Scientist: The target is a gammaproteobacterial enzyme that acetylates the N-terminal alanine of ribosomal protein bS18, and the starting design is a 68-residue minibinder.

Target: MSSGTSVYQAVASAGDRVRSLSDQDLPAMVAIERASYRRPWAESIFRDCFRPDYQLWGVESDGGLRGYAVVACLFDEAHLLNLCLHPEDRRRGMGRCLLRHAVTAAFDAGMARMILEVRRSNIGAQHLYESEGFLRIGERPGYYPDVPEREDAVVLSLEAPGSRDRR

Starting binder: MRITLELVGEDVDKDTRVYDVYVRLGGKSYRFRLRSRVNEPVSLIALRVIRRFRRDPSRDFRLDLILR

A model of the two together, with the target as the first chain:
Amino acid sequence: MSSGTSVYQAVASAGDRVRSLSDQDLPAMVAIERASYRRPWAESIFRDCFRPDYQLWGVESDGGLRGYAVVACLFDEAHLLNLCLHPEDRRRGMGRCLLRHAVTAAFDAGMARMILEVRRSNIGAQHLYESEGFLRIGERPGYYPDVPEREDAVVLSLEAPGSRDRR
Amino acid sequence: MRITLELVGEDVDKDTRVYDVYVRLGGKSYRFRLRSRVNEPVSLIALRVIRRFRRDPSRDFRLDLILR
Repeated sequence: MSSGTSVYQAVASAGDRVRSLSDQDLPAMVAIERASYRRPWAESIFRDCFRPDYQLWGVESDGGLRGYAVVACLFDEAHLLNLCLHPEDRRRGMGRCLLRHAVTAAFDAGMARMILEVRRSNIGAQHLYESEGFLRIGERPGYYPDVPEREDAVVLSLEAPGSRDRR
Repeated sequence: MRITLELVGEDVDKDTRVYDVYVRLGGKSYRFRLRSRVNEPVSLIALRVIRRFRRDPSRDFRLDLILR
């Protein structure tokens, strides 16, 4: 993945919308996932995410769903489990738009931070997260399945603004 | 509540990981095995454990991960 610069600012340009997702969106999410990754999530993983402790966001353009984000809320942390765009839409800034929406929604819900894992080799996604203020806080050696050997995860975190104990 | 996930088996062709799960809760310790998909996020696995113990996910917990 080349490191491209997004030309779009935040939320929905003409025709683009961000909305919450339900299990009716599952077929479109699975289709986008399978088009985007060599090792896509199994459908059962998606099904586990239609529960109250998750936030599911999608970006739509004319003709349907173009990407989605899956966030799990655990204690005071929002965990960004998946941020996926249709391959045809990756260069349109929709990923940044969706990420910003997911971050805002999590912090509005009272989460203290957002945390994610990303493949060490996925330089483009790391660049996106870092450009949005995420900081590297660690690694998980051998976290991702791969051949001939597993790949490390980089762990990134974004702290919510406005803590009185932190200025 | 403290959850430790130790990866003890992986079969990429069968899309399966196996974890030994150790839980400390209320001064008690529990151990069991859990099967997951190979790319299932550990945060989602932690939520599955929390739900198994019928615990509210908004309560504090700690997760440790042991990979080999």

What is the site like?

Colleague: It combines a helix bearing Ile45 and Asp48, strands bearing Tyr54, Leu74 and His79, and loops bearing Arg39, Phe75, Tyr143 and Arg150. All structures and binding effects here are computed estimates that experiments would have to confirm.

Scientist: With the starting binder as baseline, how does a design rank with glutamate 10 to leucine, leucine 47 to arginine, serine 58 to valine and arginine 68 to alanine?

Colleague: Far below it in predicted binding. No reliable pose emerges, so the new contacts are unknown. Removing Glu10's salt bridge to target Arg150 could hurt, as could putting charge where Leu47 meets target Tyr54 and Leu74.

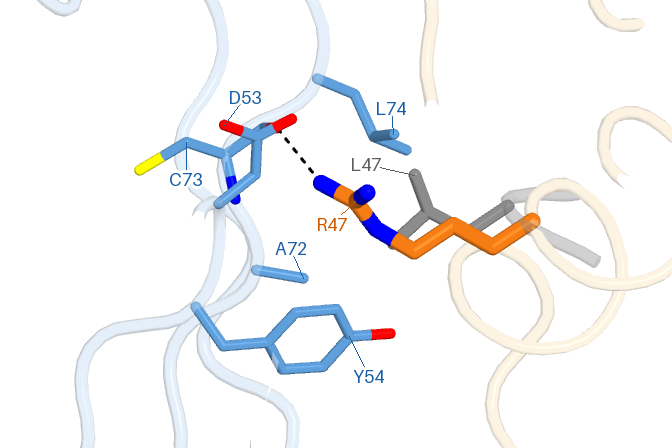
Leucine 47 to arginine near target Tyr54 and Leu74, with the old side chain gray, the new one orange and target residues blue. The close-ups each come from a single predicted structure, whose polar contacts are dashed; the text goes by what most predictions agree on, which may be fewer bonds.

Scientist: Gain, loss or neutral: asparagine 39 to arginine, leucine 44 to phenylalanine, leucine 47 to glutamate and arginine 51 to histidine?

Colleague: A large predicted loss. Glu47 forms a salt bridge with target Arg51 and Phe44 packs more widely, but the pose shifts. His51 makes no lasting contact, and binder position 39 loses target Pro40 and Trp41. The new contacts apparently fail to compensate.

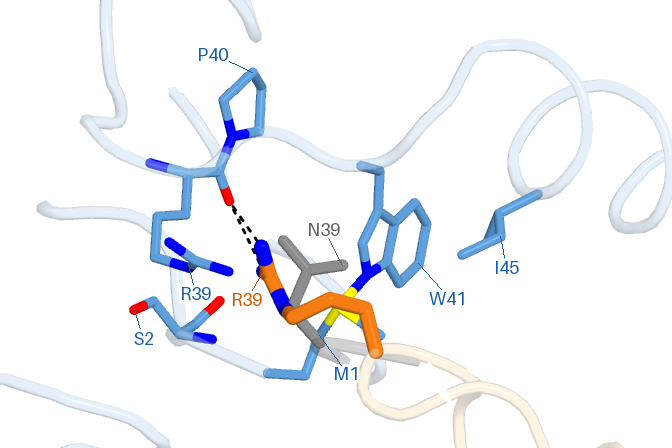
Asparagine 39 to arginine beside target Arg39, Pro40 and Trp41.

Scientist: True or false: glutamate 40 to leucine, leucine 44 to methionine, isoleucine 45 to valine and leucine 67 to tyrosine would together outperform the baseline.

Colleague: True, by prediction, and this design becomes the baseline. Leu40 keeps contact with target Ile45 while removing a negative charge near target Asp48. In the binder's helix, flexible Met44 trades that aspartate for the more hydrophobic target Ile45, Cys49, Tyr54 and Leu81. Tyr67 reaches beyond target Tyr143 to Arg140 and Pro141, while binder position 45 stays off the interface. Better-matched surfaces probably help, though no substitution can take sole credit.

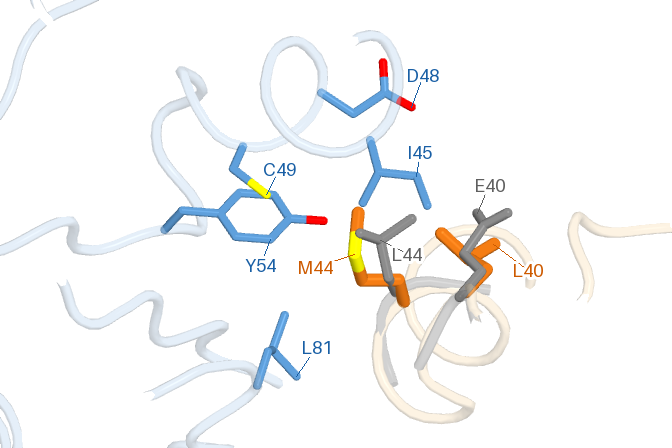
Leucine 44 to methionine and glutamate 40 to leucine among target Ile45, Asp48, Cys49, Tyr54 and Leu81.

Scientist: Do valine 12 to leucine, valine 42 to isoleucine and phenylalanine 61 to lysine raise binding?

Colleague: They are predicted to, and all three carry into the new baseline. The longer Leu12, in a loop, now rests against target Arg39. Ile42 keeps valine's contacts with target Arg140 and Tyr143, perhaps filling the space better, while Lys61 largely lets go of target Phe75. Elsewhere, Tyr67 gains a hydrogen bond to the backbone of target Gly142.

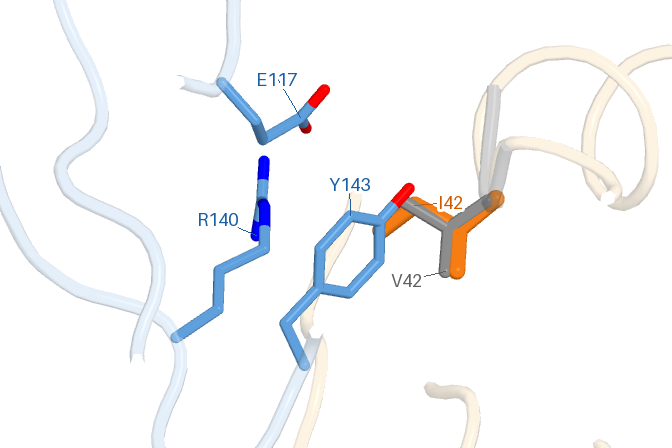
Valine 42 to isoleucine beside target Arg140 and Tyr143.

Scientist: Is binding impaired by methionine 1 to arginine, asparagine 39 to arginine and leucine 63 to arginine?

Colleague: Yes, severely, in the prediction. Binder position 1 loses target Phe75, and position 63 loses target Leu74, a hydrophobic patch that probably suits charged groups poorly. Binder position 39 swaps a hydrogen bond to target Arg39's backbone for a positive charge near that same arginine.

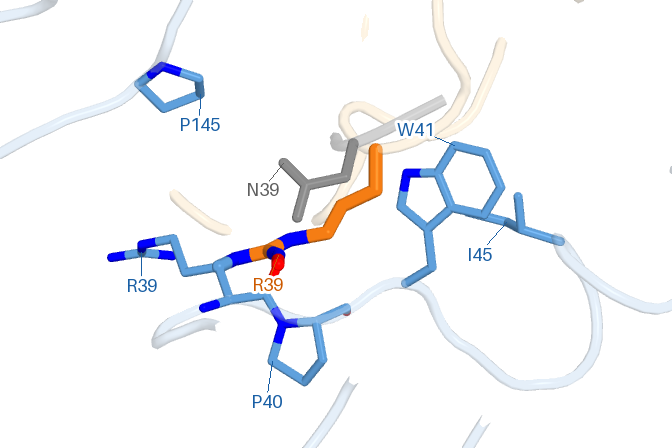
Asparagine 39 to arginine near target Arg39, Trp41 and Pro145.

Scientist: Would a design with arginine 17 to lysine, isoleucine 50 to leucine and arginine 62 to glutamine be preferred?

Colleague: No, the baseline is expected to bind better. Leu50 preserves the packing on target Leu74 and Phe75, and Gln62 removes a like charge near target Arg167. But Lys17 loses arginine's hydrogen bond to the backbone of target Tyr143, suggesting that positive charge alone is not enough there.

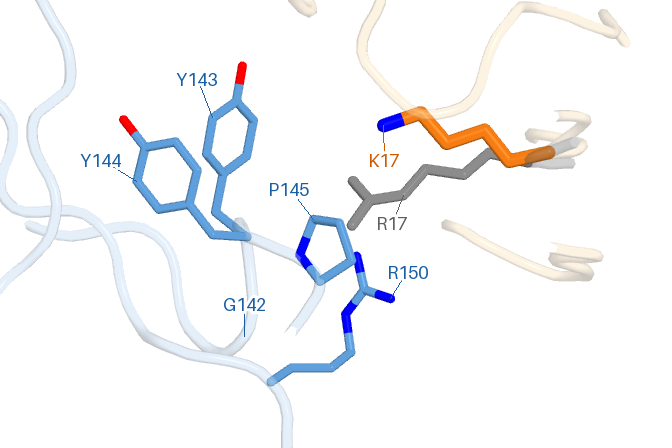
Arginine 17 to lysine near target Tyr143 and Arg150.

Scientist: Where does a design rank with valine 38 to alanine, asparagine 39 to arginine and isoleucine 42 to valine?

Colleague: Below the baseline in modelled binding. The smaller Ala38 only grazes target Pro145, and Val42 keeps isoleucine's partners. Binder position 39 again gives up its hydrogen bond and brings positive charge to target Arg39, so repulsion may contribute.

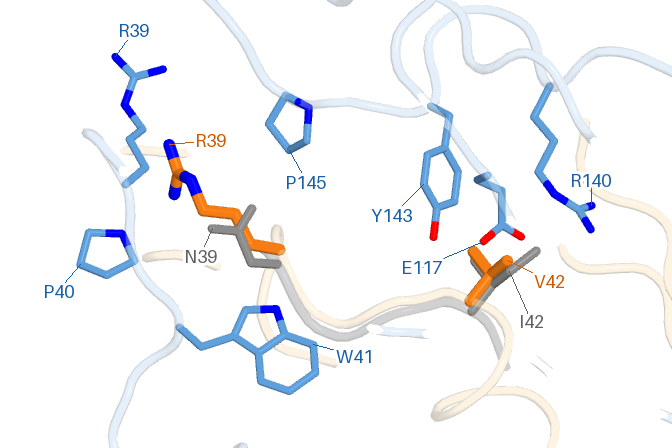
Asparagine 39 to arginine and isoleucine 42 to valine, with target Arg39, Arg140 and Tyr143.

Scientist: How would you label glutamate 10 to aspartate, leucine 12 to phenylalanine, arginine 37 to glutamate and lysine 61 to glutamate?

Colleague: A predicted loss. Phe12 spreads onto target Pro145, Asp146 and Val147, and Glu61 meets target Phe75. However, the shorter Asp10 keeps the salt bridge to target Arg150 without the packing. Glu37 loses target Ala42 and sits near target Asp48, where another acid is probably unwelcome.

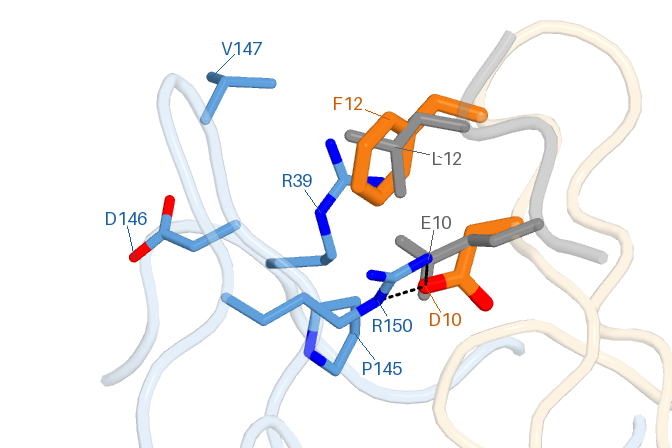
Leucine 12 to phenylalanine and glutamate 10 to aspartate, with target Arg39, Pro145 and Arg150.

Scientist: True or false: valine 38 to tryptophan, isoleucine 42 to tyrosine and lysine 61 to tyrosine would beat the baseline.

Colleague: False; the design is predicted to fall far short. Trp38 adds contact with target Arg39, and Tyr61 stays peripheral. Tyr42 hydrogen bonds to target Glu117 and Arg140, but the backbone of target Tyr143 loses its bonds to both binder position 42 and Arg17. The added bulk may disturb that fit.

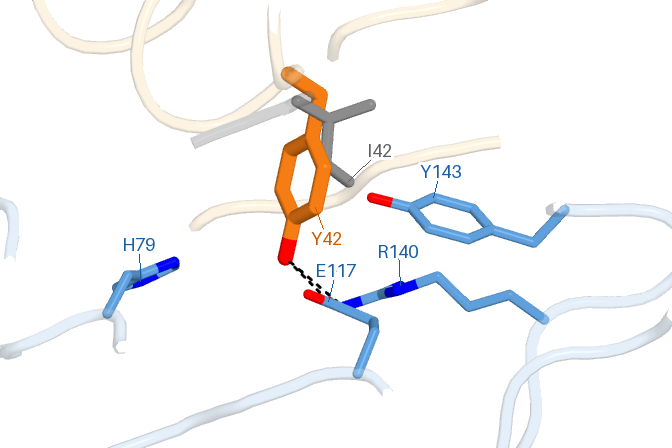
Isoleucine 42 to tyrosine among target His79, Glu117, Arg140 and Tyr143.

Scientist: Is binding raised by serine 43 to alanine, methionine 44 to glutamine and tyrosine 67 to leucine?

Colleague: No, computed binding drops sharply. Without hydroxyls, Ala43 loses the hydrogen bond to target His79, and Leu67 lacks tyrosine's bond to target Gly142. Polar Gln44 bonds to target Tyr54 but leaves target Ile45 and Cys49, probably a poor trade on that hydrophobic surface.

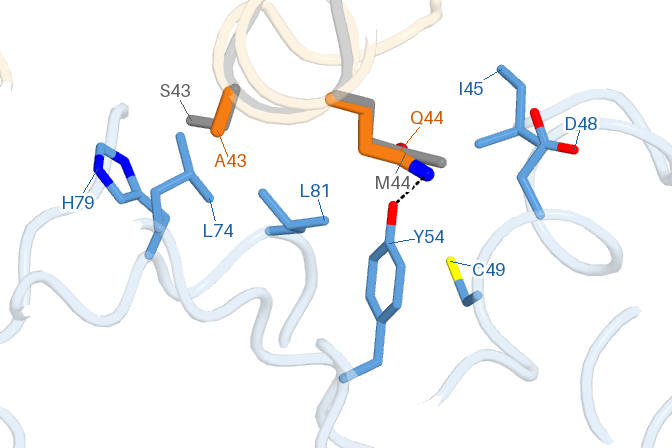
Methionine 44 to glutamine and serine 43 to alanine, with target Ile45, Cys49, Tyr54 and His79.

Scientist: Do glutamate 10 to arginine, arginine 37 to glutamate, isoleucine 50 to leucine and tyrosine 67 to asparagine impair binding?

Colleague: Yes, the predicted impairment is large. Arg10 turns the salt bridge with target Arg150 into a likely repulsion. Glu37 loses the hydrogen bond to target Ser44, Leu50 loses target Leu74, and the small Asn67 loses target Gly142 and Tyr143.

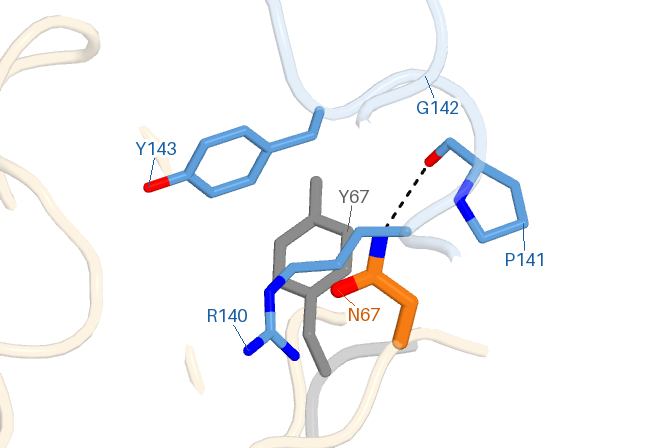
Tyrosine 67 to asparagine beside target Arg140, Pro141, Gly142 and Tyr143.

Scientist: Is a design with leucine 7 to isoleucine, glutamate 10 to tyrosine, arginine 59 to glutamate and arginine 62 to glutamine preferable?

Colleague: No, the baseline is predicted to bind far better. Binder positions 7 and 10, on the first strand, both lose target Arg150, while 59 and 62 lose target Phe75 and Arg167 respectively. Tyrosine cannot supply the salt bridge, which may be part of the cost.

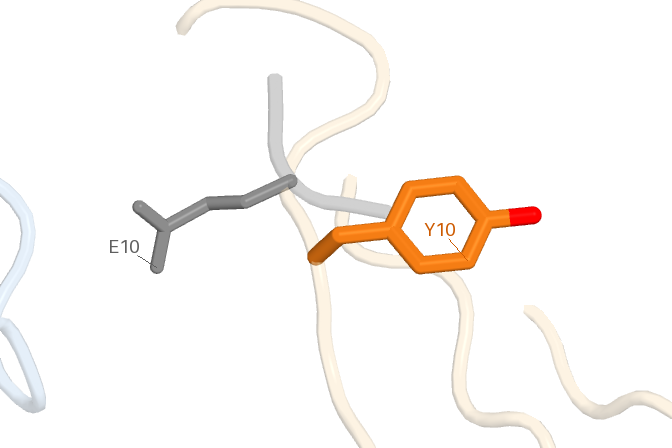
Glutamate 10 to tyrosine, with the old binder overlaid on the new pose and no target residue near enough to draw.

Scientist: How do you rank glutamate 10 to aspartate, arginine 17 to isoleucine and isoleucine 50 to glutamine?

Colleague: Far below the baseline in expected binding. Asp10 again keeps only the salt bridge to target Arg150. Ile17's side chain cannot hydrogen bond to target Tyr143, and polar Gln50 leaves target Leu74 and Phe75, which probably need a nonpolar partner.

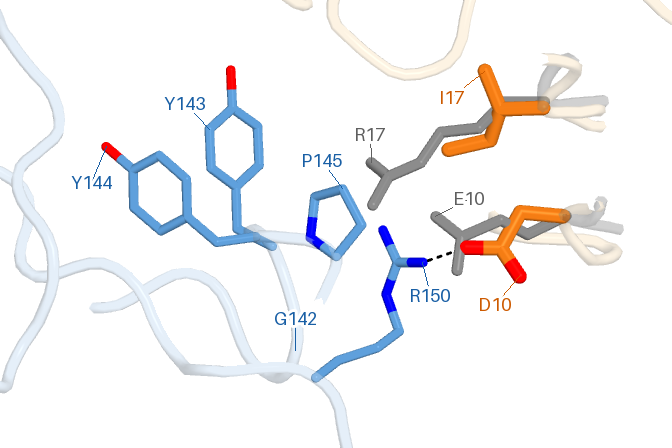
Arginine 17 to isoleucine and glutamate 10 to aspartate near target Tyr143 and Arg150.

Scientist: Gain, loss or neutral for glutamate 10 to alanine, isoleucine 42 to valine and leucine 63 to phenylalanine?

Colleague: A modelled loss. Val42 and Phe63 keep the same partners as before, Phe63 lying against target Leu74 and Phe75. Ala10 loses target Arg150 altogether, and Tyr67's bond to target Gly142 disappears, either of which could contribute.

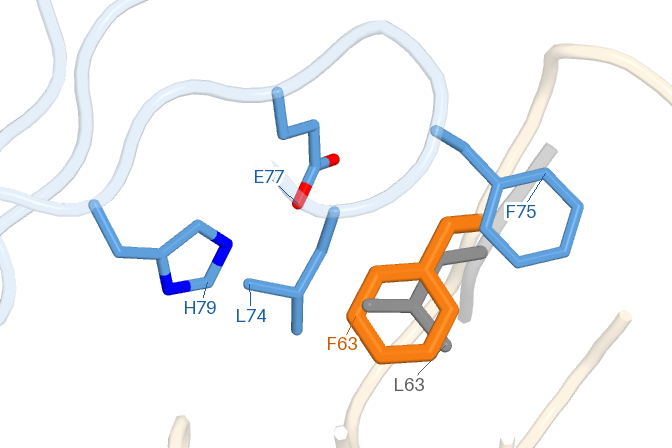
Leucine 63 to phenylalanine beside target Leu74 and Phe75.

Scientist: True or false: asparagine 39 to leucine, arginine 62 to serine and leucine 65 to tryptophan would outperform the baseline.

Colleague: False; it is predicted to underperform. Leu39 adds packing on target Trp41 and Pro145, Trp65 meets target Arg140, and Ser62 leaves target Arg167. Yet hydrogen bonds to the backbones of target Arg39 and Gly142 vanish. Since uncharged leucine also loses the first, asparagine's value may lie in that bond.

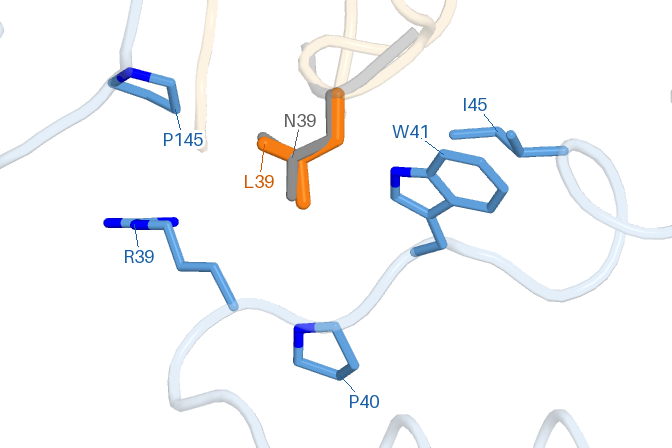
Asparagine 39 to leucine near target Arg39, Trp41 and Pro145.

Scientist: Do methionine 1 to glutamine, proline 41 to valine, serine 43 to isoleucine and leucine 63 to arginine raise binding?

Colleague: No, predicted binding falls steeply, and the pose is too uncertain to explain why. The substitutions remove Pro41, which fits against target Trp41 and Leu81, Ser43's hydroxyl at target His79, and two nonpolar partners of target Phe75.

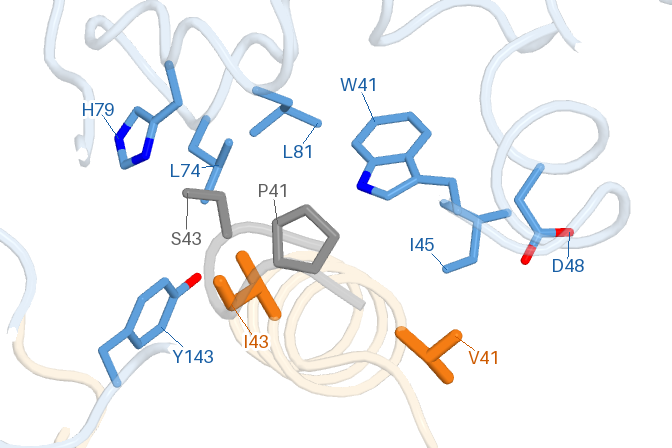
Proline 41 to valine and serine 43 to isoleucine, overlaid on the earlier pose with target Trp41, His79 and Leu81.

Scientist: Which design comes out best overall?

Colleague: The baseline carrying Leu12, Leu40, Ile42, Met44, Val45, Lys61 and Tyr67. It is predicted to bind far better than the start, with a confidently modelled interface.

Its sequence: MRITLELVGEDLDKDTRVYDVYVRLGGKSYRFRLRSRVNLPISMVALRVIRRFRRDPSRDKRLDLIYR

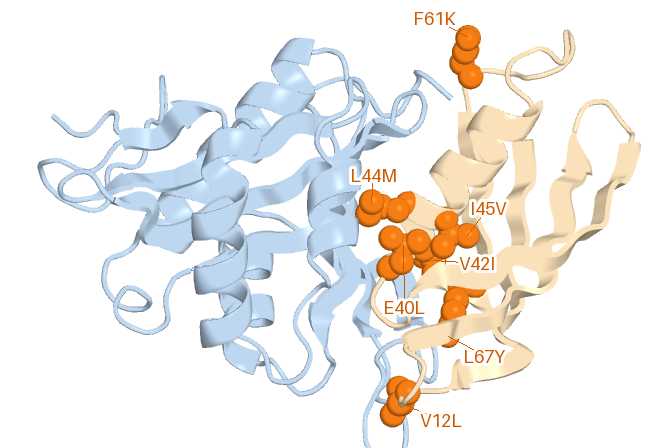
The final complex, target pale blue and binder pale orange, with side chains that differ from the start as orange spheres.

Scientist: So what does this target want from a binder?

Colleague: The substitutions come in groups, so individual preferences are inferences. The predictions favor a nonpolar core: Leu40, Pro41, Met44 and Leu47 against the surface formed by target Trp41, Ile45, Tyr54 and Leu81, with Met1, Ile50 and Leu63 covering target Phe75 and its neighbor Leu74.

Around it, they favor hydrogen bonds to the target's backbone, from Arg17 and Ile42's main chain to Tyr143, from Tyr67 to Gly142, and from Asn39 to Arg39. Ser43 suits target His79, Arg37 suits target Ser44, and Glu10 suits target Arg150.

They disfavor polar or charged groups in the core, positive charge at binder positions 10 and 39, an acid at 37, and extra bulk that adds packing at the expense of those backbone bonds.